# Mutating a nanobody against an acyltransferase

The target is an acyltransferase from the Terrabacteria group, possibly a single domain of it.

Target sequence: MFKKRIKLVVTKIYDIFFSQIGNFAIDRYMETRFLFKYLLYGNEDRLQIAETAVINNATFNTISGDIKIGEYVFFGLNVSVLTGTHDYNKFGRERQITVPGVGRDVIIKEGAWLASNVTVIGPCIIGEHSVVAAGSLVNKDVQPYTIVAGIPARVVKKIDPPSHSDRTFSE

Starting nanobody, numbered sequentially rather than by an antibody scheme: QVQLVESGGGLVQPGRSLRLSCAASGYIYSNRAWAWYRQAPGKQRELVASITDEEDILYADSVKGRFTISRDNGKNTVYLQMNSLKPEDTAVYYCNVAAGEYWGQGTQVTVSS

Here is the predicted structure of the unmutated complex.
Amino acid sequence: MFKKRIKLVVTKIYDIFFSQIGNFAIDRYMETRFLFKYLLYGNEDRLQIAETAVINNATFNTISGDIKIGEYVFFGLNVSVLTGTHDYNKFGRERQITVPGVGRDVIIKEGAWLASNVTVIGPCIIGEHSVVAAGSLVNKDVQPYTIVAGIPARVVKKIDPPSHSDRTFSE
Amino acid sequence: QVQLVESGGGLVQPGRSLRLSCAASGYIYSNRAWAWYRQAPGKQRELVASITDEEDILYADSVKGRFTISRDNGKNTVYLQMNSLKPEDTAVYYCNVAAGEYWGQGTQVTVSS
Repeated sequence: MFKKRIKLVVTKIYDIFFSQIGNFAIDRYMETRFLFKYLLYGNEDRLQIAETAVINNATFNTISGDIKIGEYVFFGLNVSVLTGTHDYNKFGRERQITVPGVGRDVIIKEGAWLASNVTVIGPCIIGEHSVVAAGSLVNKDVQPYTIVAGIPARVVKKIDPPSHSDRTFSE
Repeated sequence: QVQLVESGGGLVQPGRSLRLSCAASGYIYSNRAWAWYRQAPGKQRELVASITDEEDILYADSVKGRFTISRDNGKNTVYLQMNSLKPEDTAVYYCNVAAGEYWGQGTQVTVSS
């Protein structure tokens, strides 16, 4: 009787303790897997992401170029940034394996906002403080302080730069 | 590495025209954005005109209807046709390409009697 009560209490303590460890491990795993971890196809040396950027579950392809993400860049969900391409003038196995190694860089400059489900196809530069509307496809440069939308994305509006804190044009 | 060389600046009387050119070294993809900026003494640098393609052209309100931006991809060159020039247009004009990634050294435009 007394041994059975002690065993029950000890079992309860172990169950609580291991449940806490299990929950902590699951939370850490979920943070790295679904909502907070980007996917990379290609060499990580070719991907630079500023510390202040919010990229969520973006997909990056660095096969054919470097990707640089500037300070305070903000992504929605499921943004894709793709440098890779194949030669559509080739067929069969040749189409599968023919990939340029360089020439298709993507630079996303400070403060740009790419909404959810945006696809960016290099080479291109997304200018500072620009906005790319949800679901858009970007296949050319985006001017600073503009809003672009569509497939392919086109300018829909200008954004007025801040008058007193505008340091964007100094070298 | 891209280098930009502006030309066509100078001193002109009000109401006259100038054509600025900016030539780039090396290959420039047709999907690159080009722009002209200007900076007058004591003022911040401001966008004058930009072009990504023939359907994505922007002008500052102060130059709309007087200035025309165009480009020639075969020559890696962007142009700014400046008509009906005013003293307020006096500034150093800077070319850039790749949405601010590369800048020229600038060319002076002075509109004065």

Every structure and effect on binding here comes from computation, not experiment.

## Aspartate 56 to isoleucine

Problem: The binder's Asp56 salt-bridges target Lys140, packs against Arg154 and Val155, and hydrogen-bonds to Val155's backbone. Can isoleucine substitute?

Solution: The mutant ranks far lower, so the starting design stays. No reliable pose emerges, but a hydrocarbon side chain can make neither polar interaction.

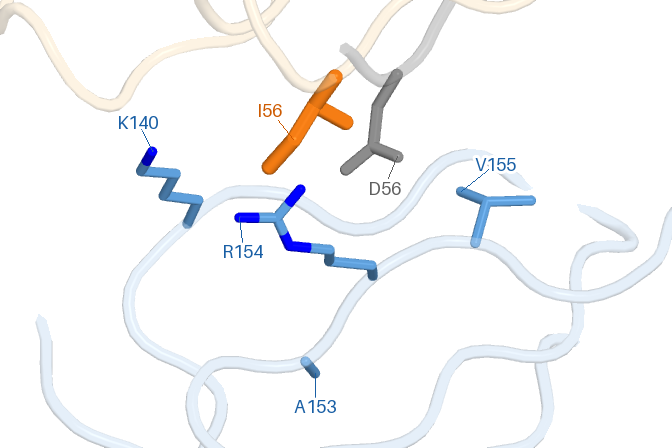
Aspartate 56 (gray) to isoleucine (orange), with target Lys140, Arg154 and Val155 (blue). In every panel, a dashed line is a polar contact in that particular model; some don't hold up in repeat predictions, and the text doesn't count them.

## Tyrosine 29 to valine

Problem: The binder's Tyr29 rests on target Pro123 and hydrogen-bonds to Gly103's backbone. How does valine fare?

Solution: Predicted affinity falls sharply. The pose is uncertain; valine may be too short to reach these partners.

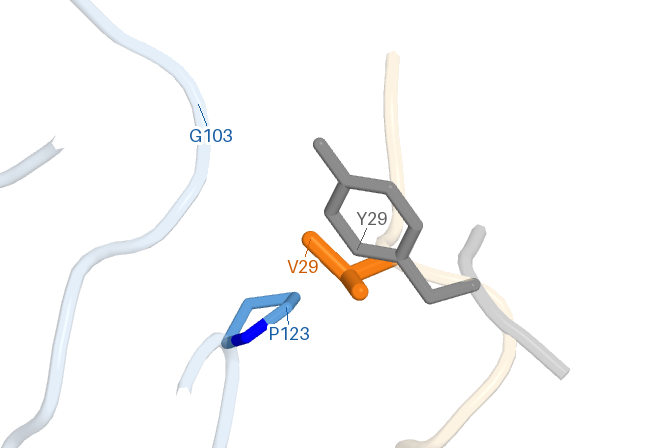
Tyrosine 29 to valine, overlaid on the earlier pose, with target Gly103 and Pro123.

## Aspartate 56 to tyrosine

Problem: What if tyrosine takes Asp56's place against target Lys140, Arg154 and Val155?

Solution: The predicted loss is large, with no dependable structure. A hydroxyl apparently cannot stand in for the negative charge.

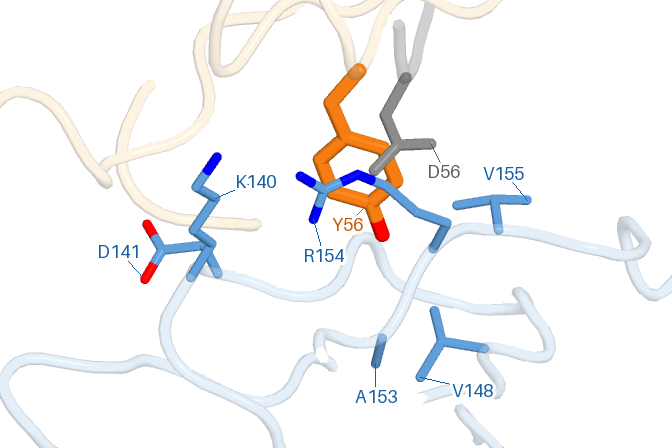
Aspartate 56 to tyrosine, with target Lys140, Arg154 and Val155.

## Alanine 33 to phenylalanine

Problem: The binder's Ala33 touches target Asp141 and Gln143, and its backbone hydrogen-bonds to Asp141. Does phenylalanine suit this spot?

Solution: It ranks far lower and cannot be placed reliably. The ring may crowd a close backbone approach.

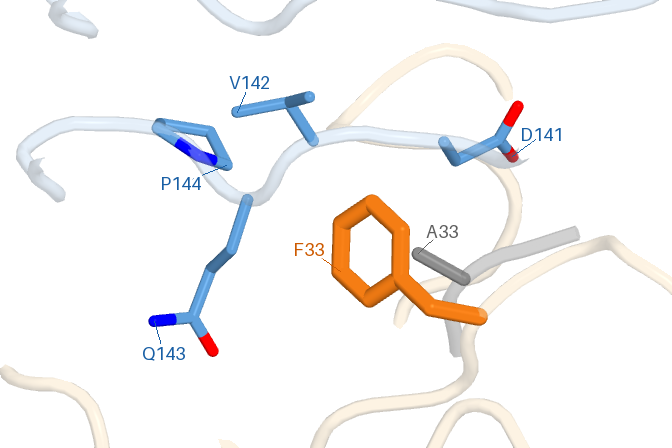
Alanine 33 to phenylalanine, with target Asp141 and Gln143.

## Tyrosine 29 to arginine

Problem: What happens when arginine replaces Tyr29 beside target Gly103 and Pro123?

Solution: The mutant ranks higher and becomes the best design so far. Arg29 keeps the Pro123 packing and loses the Gly103 hydrogen bond, so contacts alone do not explain the gain.

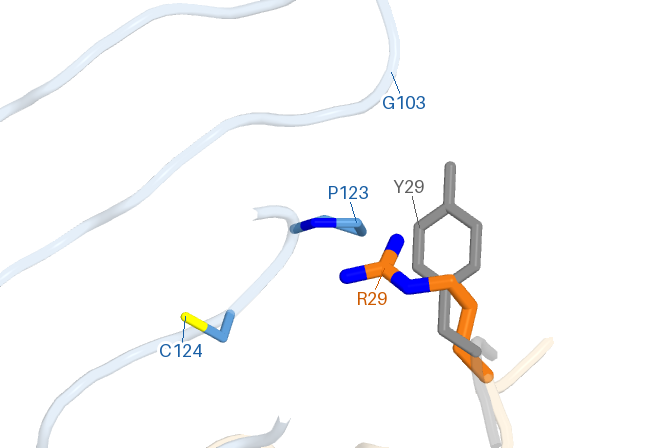
Tyrosine 29 to arginine, with target Gly103 and Pro123.

## Glutamate 101 to aspartate

Problem: The binder's Glu101 salt-bridges target Lys109 and packs against it and Ile125. How does a shorter acid compare?

Solution: Predicted affinity falls, so glutamate stays. Asp101 retains the salt bridge but not the packing, suggesting that reach matters alongside charge.

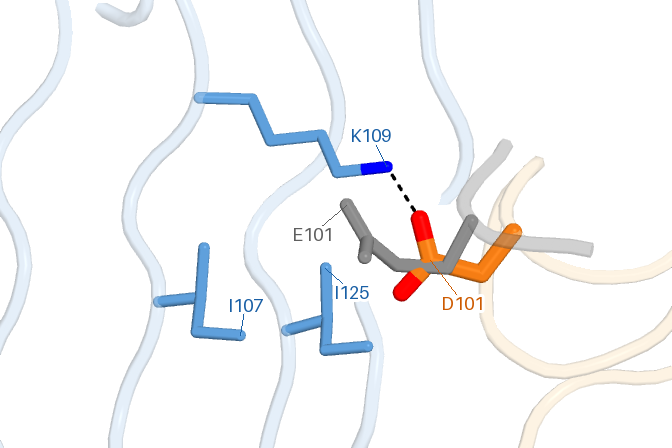
Glutamate 101 to aspartate, with target Lys109 and Ile125.

## Asparagine 31 to tryptophan, alanine 35 to glycine

Problem: The binder's Asn31 hydrogen-bonds to the target backbone at Pro123 and Asn139, touches Lys140, and pairs backbones with Asp141. Ala35 grazes target Gln143. What do tryptophan and glycine do?

Solution: The pair ranks lower and is dropped. Trp31 packs against Pro123 and Lys140 without asparagine's side-chain hydrogen bonds. Binder Arg29 leaves Pro123, and Ala99 trades its bond to target Lys109 for contact with Asp141. Lost hydrogen bonds may be responsible, though neither mutation is isolated.

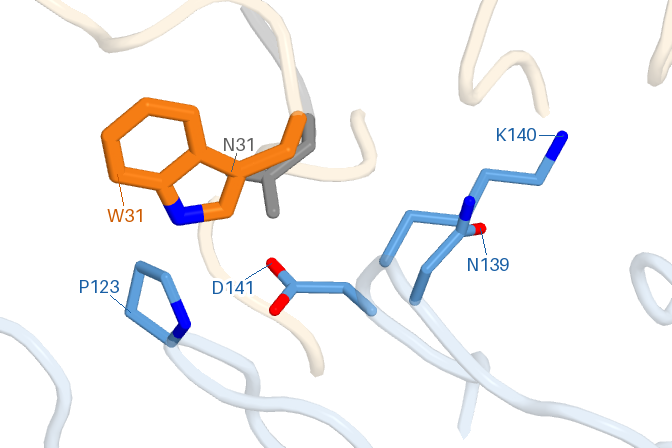
Asparagine 31 to tryptophan, with target Pro123, Asn139 and Lys140.

## Tryptophan 34 to methionine, alanine 99 to valine

Problem: The binder's Trp34 and Ala99 hydrogen-bond through their backbones to target Gln143 and Lys109, respectively; Ala99 also touches target Ile125. How do methionine and valine compare?

Solution: This is a predicted gain, and both mutations carry forward. Val99 adds packing against target Asp141 and Pro144, while Met34 only brushes Gln143. Other contacts shift, and binder Arg29 approaches the like-charged target Arg104. Valine may fill space better, but either mutation could contribute.

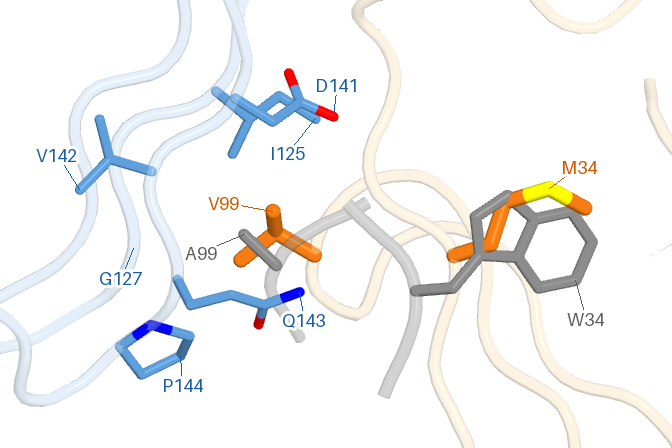
Tryptophan 34 to methionine and alanine 99 to valine, with target Ile125, Gln143 and Pro144.

## Asparagine 31 and aspartate 56 to tryptophan

Problem: Binder Asn31's side chain now bonds to the target backbone at Asn139, while Asp56 still bridges to target Lys140. What if both become tryptophan?

Solution: Predicted affinity falls steeply. Trp31 touches target Pro123 and Lys140, and Trp56 spreads over a patch including Val142, Val148 and Val155. Broader packing seemingly cannot repay the lost hydrogen bonds and salt bridge.

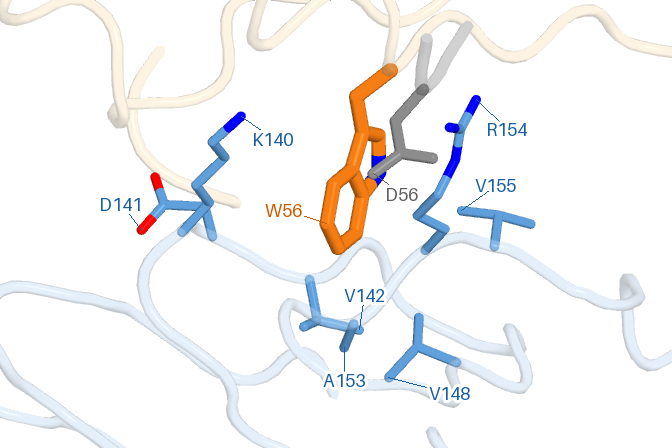
Aspartate 56 to tryptophan, with target Lys140, Val142, Val148 and Val155.

## Asparagine 31 to histidine

Problem: Can histidine, also polar, replace Asn31 against target Asn139, Lys140 and Asp141?

Solution: It ranks far below the best design so far. His31 keeps the other contacts but loses the Asn139 hydrogen bond, the likely cause.

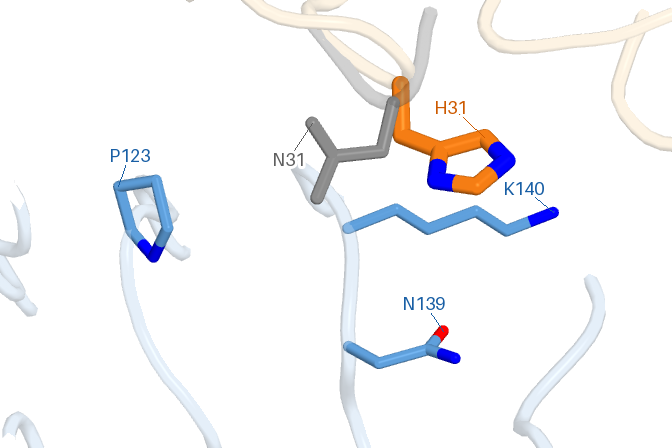
Asparagine 31 to histidine, with target Asn139 and Lys140.

## Aspartate 53 to glutamate

Problem: The binder's Asp53 lies against target Lys140 in a salt bridge. What does a longer acid do?

Solution: A large predicted loss follows, with no trustworthy pose. Since charge is unchanged, the extra length probably fits poorly.

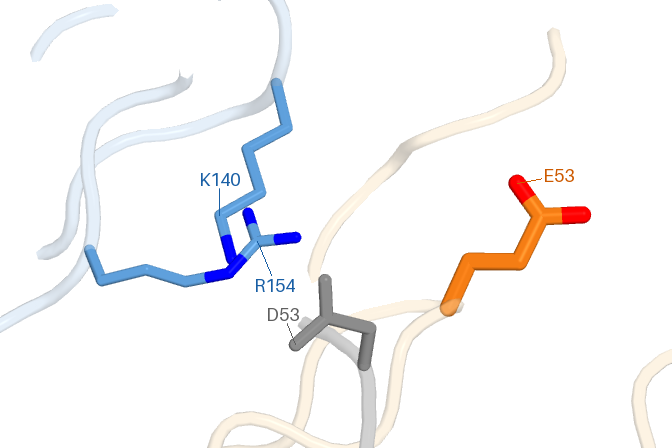
Aspartate 53 to glutamate, overlaid on the earlier pose, with target Lys140 and Arg154.

## Asparagine 31 to glutamine, serine 50 to tryptophan

Problem: Binder Asn31 bonds to target Asn139, and Ser50 touches target Gln143. How do glutamine and tryptophan fare?

Solution: Together they rank far lower. Trp50 covers target Asp141 through Pro144, but Gln31 misses Asn139, and binder Asp56 lets go of target Val155. The added bulk may displace polar anchors, though the mutations' shares are unknown.

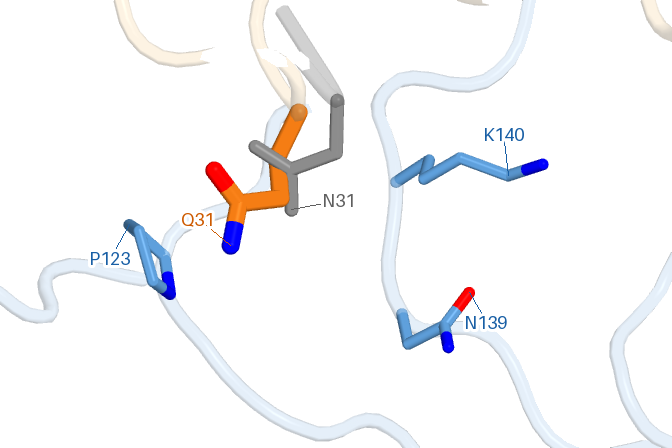
Asparagine 31 to glutamine, with target Asn139 and Lys140.

## Asparagine 31 to tyrosine

Problem: Can tyrosine take over Asn31's hydrogen bond to target Asn139?

Solution: Predicted affinity falls sharply, leaving the pose unresolved. The ring probably holds its hydroxyl too far out.

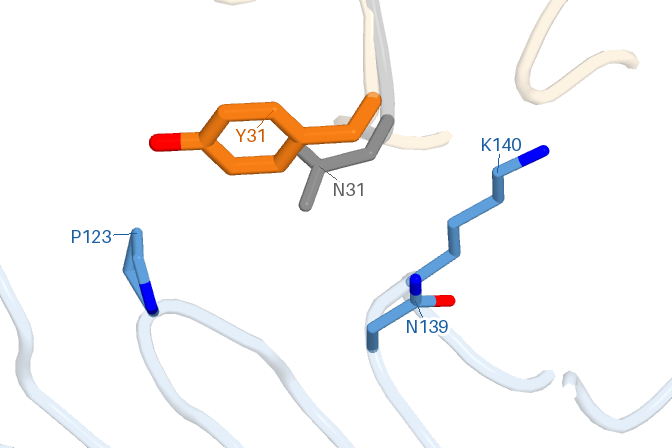
Asparagine 31 to tyrosine, with target Asn139 and Lys140.

## Valine 99 to histidine

Problem: The binder's Val99 sits among target Ile125, Asp141 and Pro144. Does histidine suit them?

Solution: The mutant ranks far lower, without a reliable structure. A larger, polar ring may mismatch this partly hydrophobic spot.

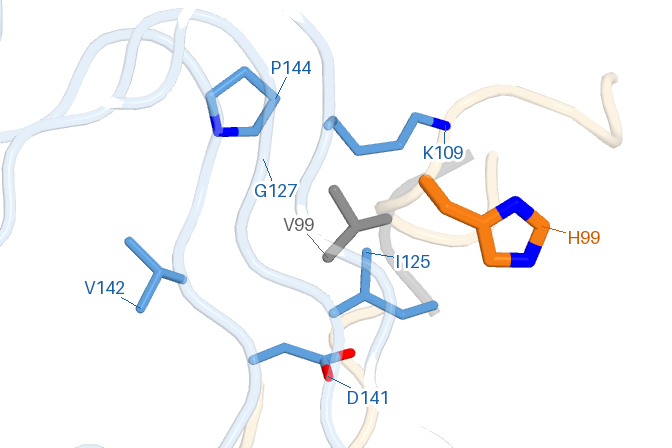
Valine 99 to histidine, with target Ile125, Asp141 and Pro144.

## Asparagine 31 to leucine

Problem: Leucine is close to asparagine in size. Can it replace Asn31 beside target Asn139 and Lys140?

Solution: The predicted loss is large and the placement uncertain. Leucine's side chain cannot hydrogen-bond, suggesting that shape alone is insufficient.

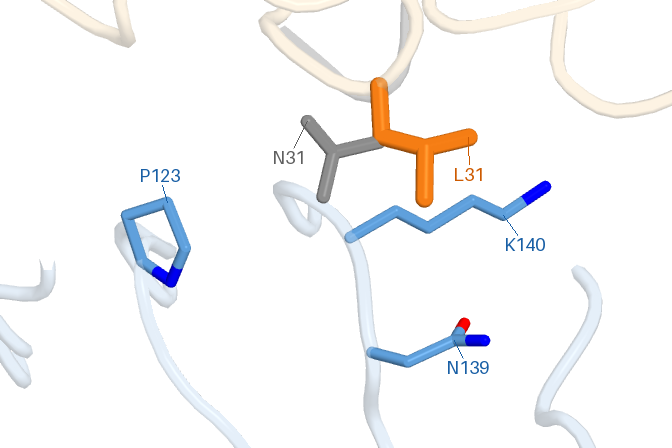
Asparagine 31 to leucine, with target Asn139 and Lys140.

## Glutamate 55 and valine 99 to lysine

Problem: Binder Glu55 salt-bridges target Arg154, while Val99 touches target Ile125 and bonds through its backbone to Lys109. What if both become lysine?

Solution: This mutant ranks far lower and yields no convincing pose. Either lysine could be repelled by its positively charged target neighbor.

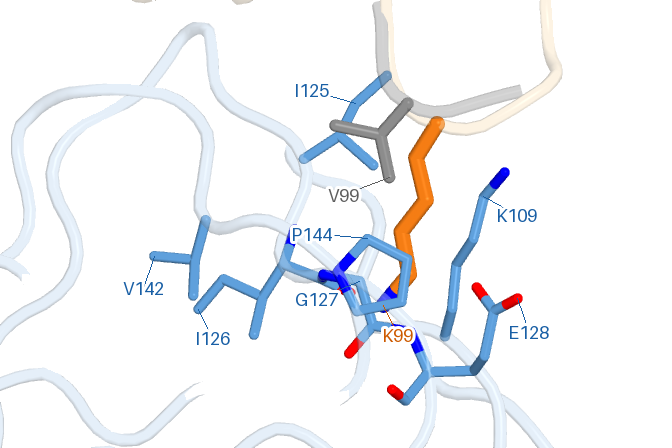
Valine 99 to lysine, overlaid on the earlier pose, with target Lys109 and Ile125.

## Arginine 32 to alanine

Problem: The binder's Arg32 packs against target Ile125 and salt-bridges Asp141. What does trimming it to alanine do?

Solution: Predicted affinity rises, and the mutation is kept. Ala32 scarcely reaches Asp141, but binder Arg29 takes over the salt bridge and no longer sits near target Arg104. That exchange plausibly preserves an attraction while relieving a repulsion.

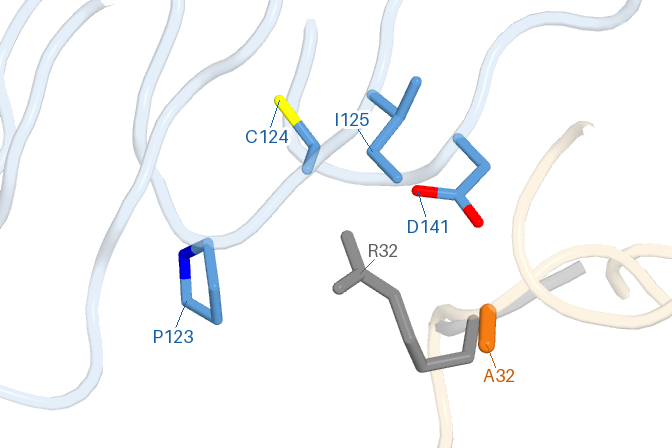
Arginine 32 to alanine, with target Ile125 and Asp141.

## Asparagine 31 to histidine, alongside Ala32

Problem: Binder Asn31 now bonds to the target backbone at both Pro123 and Asn139. How does histidine fare in this setting?

Solution: It ranks lower. Those hydrogen bonds disappear, which probably outweighs binder Arg29's new contact with target Cys124.

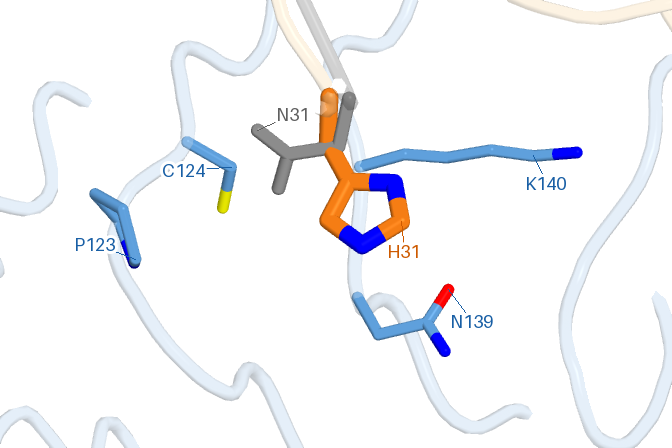
Asparagine 31 to histidine, with target Pro123, Cys124 and Asn139.

## What this target wants

The best design overall ranks far higher than the start. It combines tyrosine 29 to arginine, arginine 32 to alanine, tryptophan 34 to methionine and alanine 99 to valine.

Final sequence: QVQLVESGGGLVQPGRSLRLSCAASGYIRSNAAMAWYRQAPGKQRELVASITDEEDILYADSVKGRFTISRDNGKNTVYLQMNSLKPEDTAVYYCNVAVGEYWGQGTQVTVSS

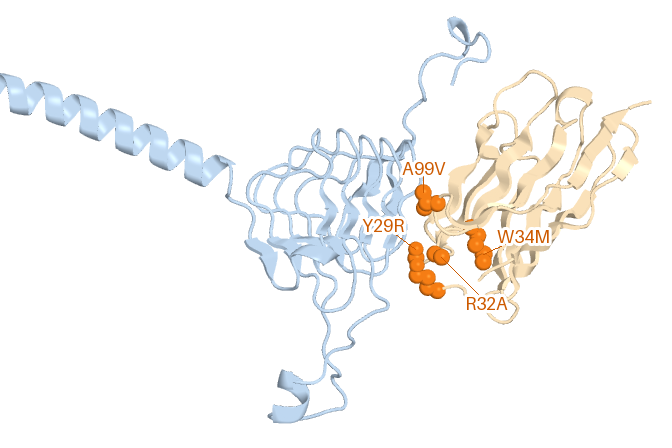
The final complex, with the target pale blue, the binder pale orange and mutated side chains as orange spheres.

In the binder's first loop, CDR1, the predictions favor Asn31 for hydrogen bonding to the target backbone, a small residue at 33, and Arg29 paired with target Asp141, apparently helped by alanine at 32.

In CDR2, they favor acids facing target Lys140 and Arg154: short aspartates at 53 and 56 and, less certainly, glutamate at 55. In CDR3, they favor a compact hydrophobic residue at 99, although valine's gain comes only together with Met34. Glutamate is preferred at 101, where it reaches target Ile125 but no longer salt-bridges Lys109 in the final model.

The predictions argue against replacing Asn31, putting a bulky ring at 33, lengthening Asp53, placing large polar residues at 99, or trading Asp56's charge for more packing.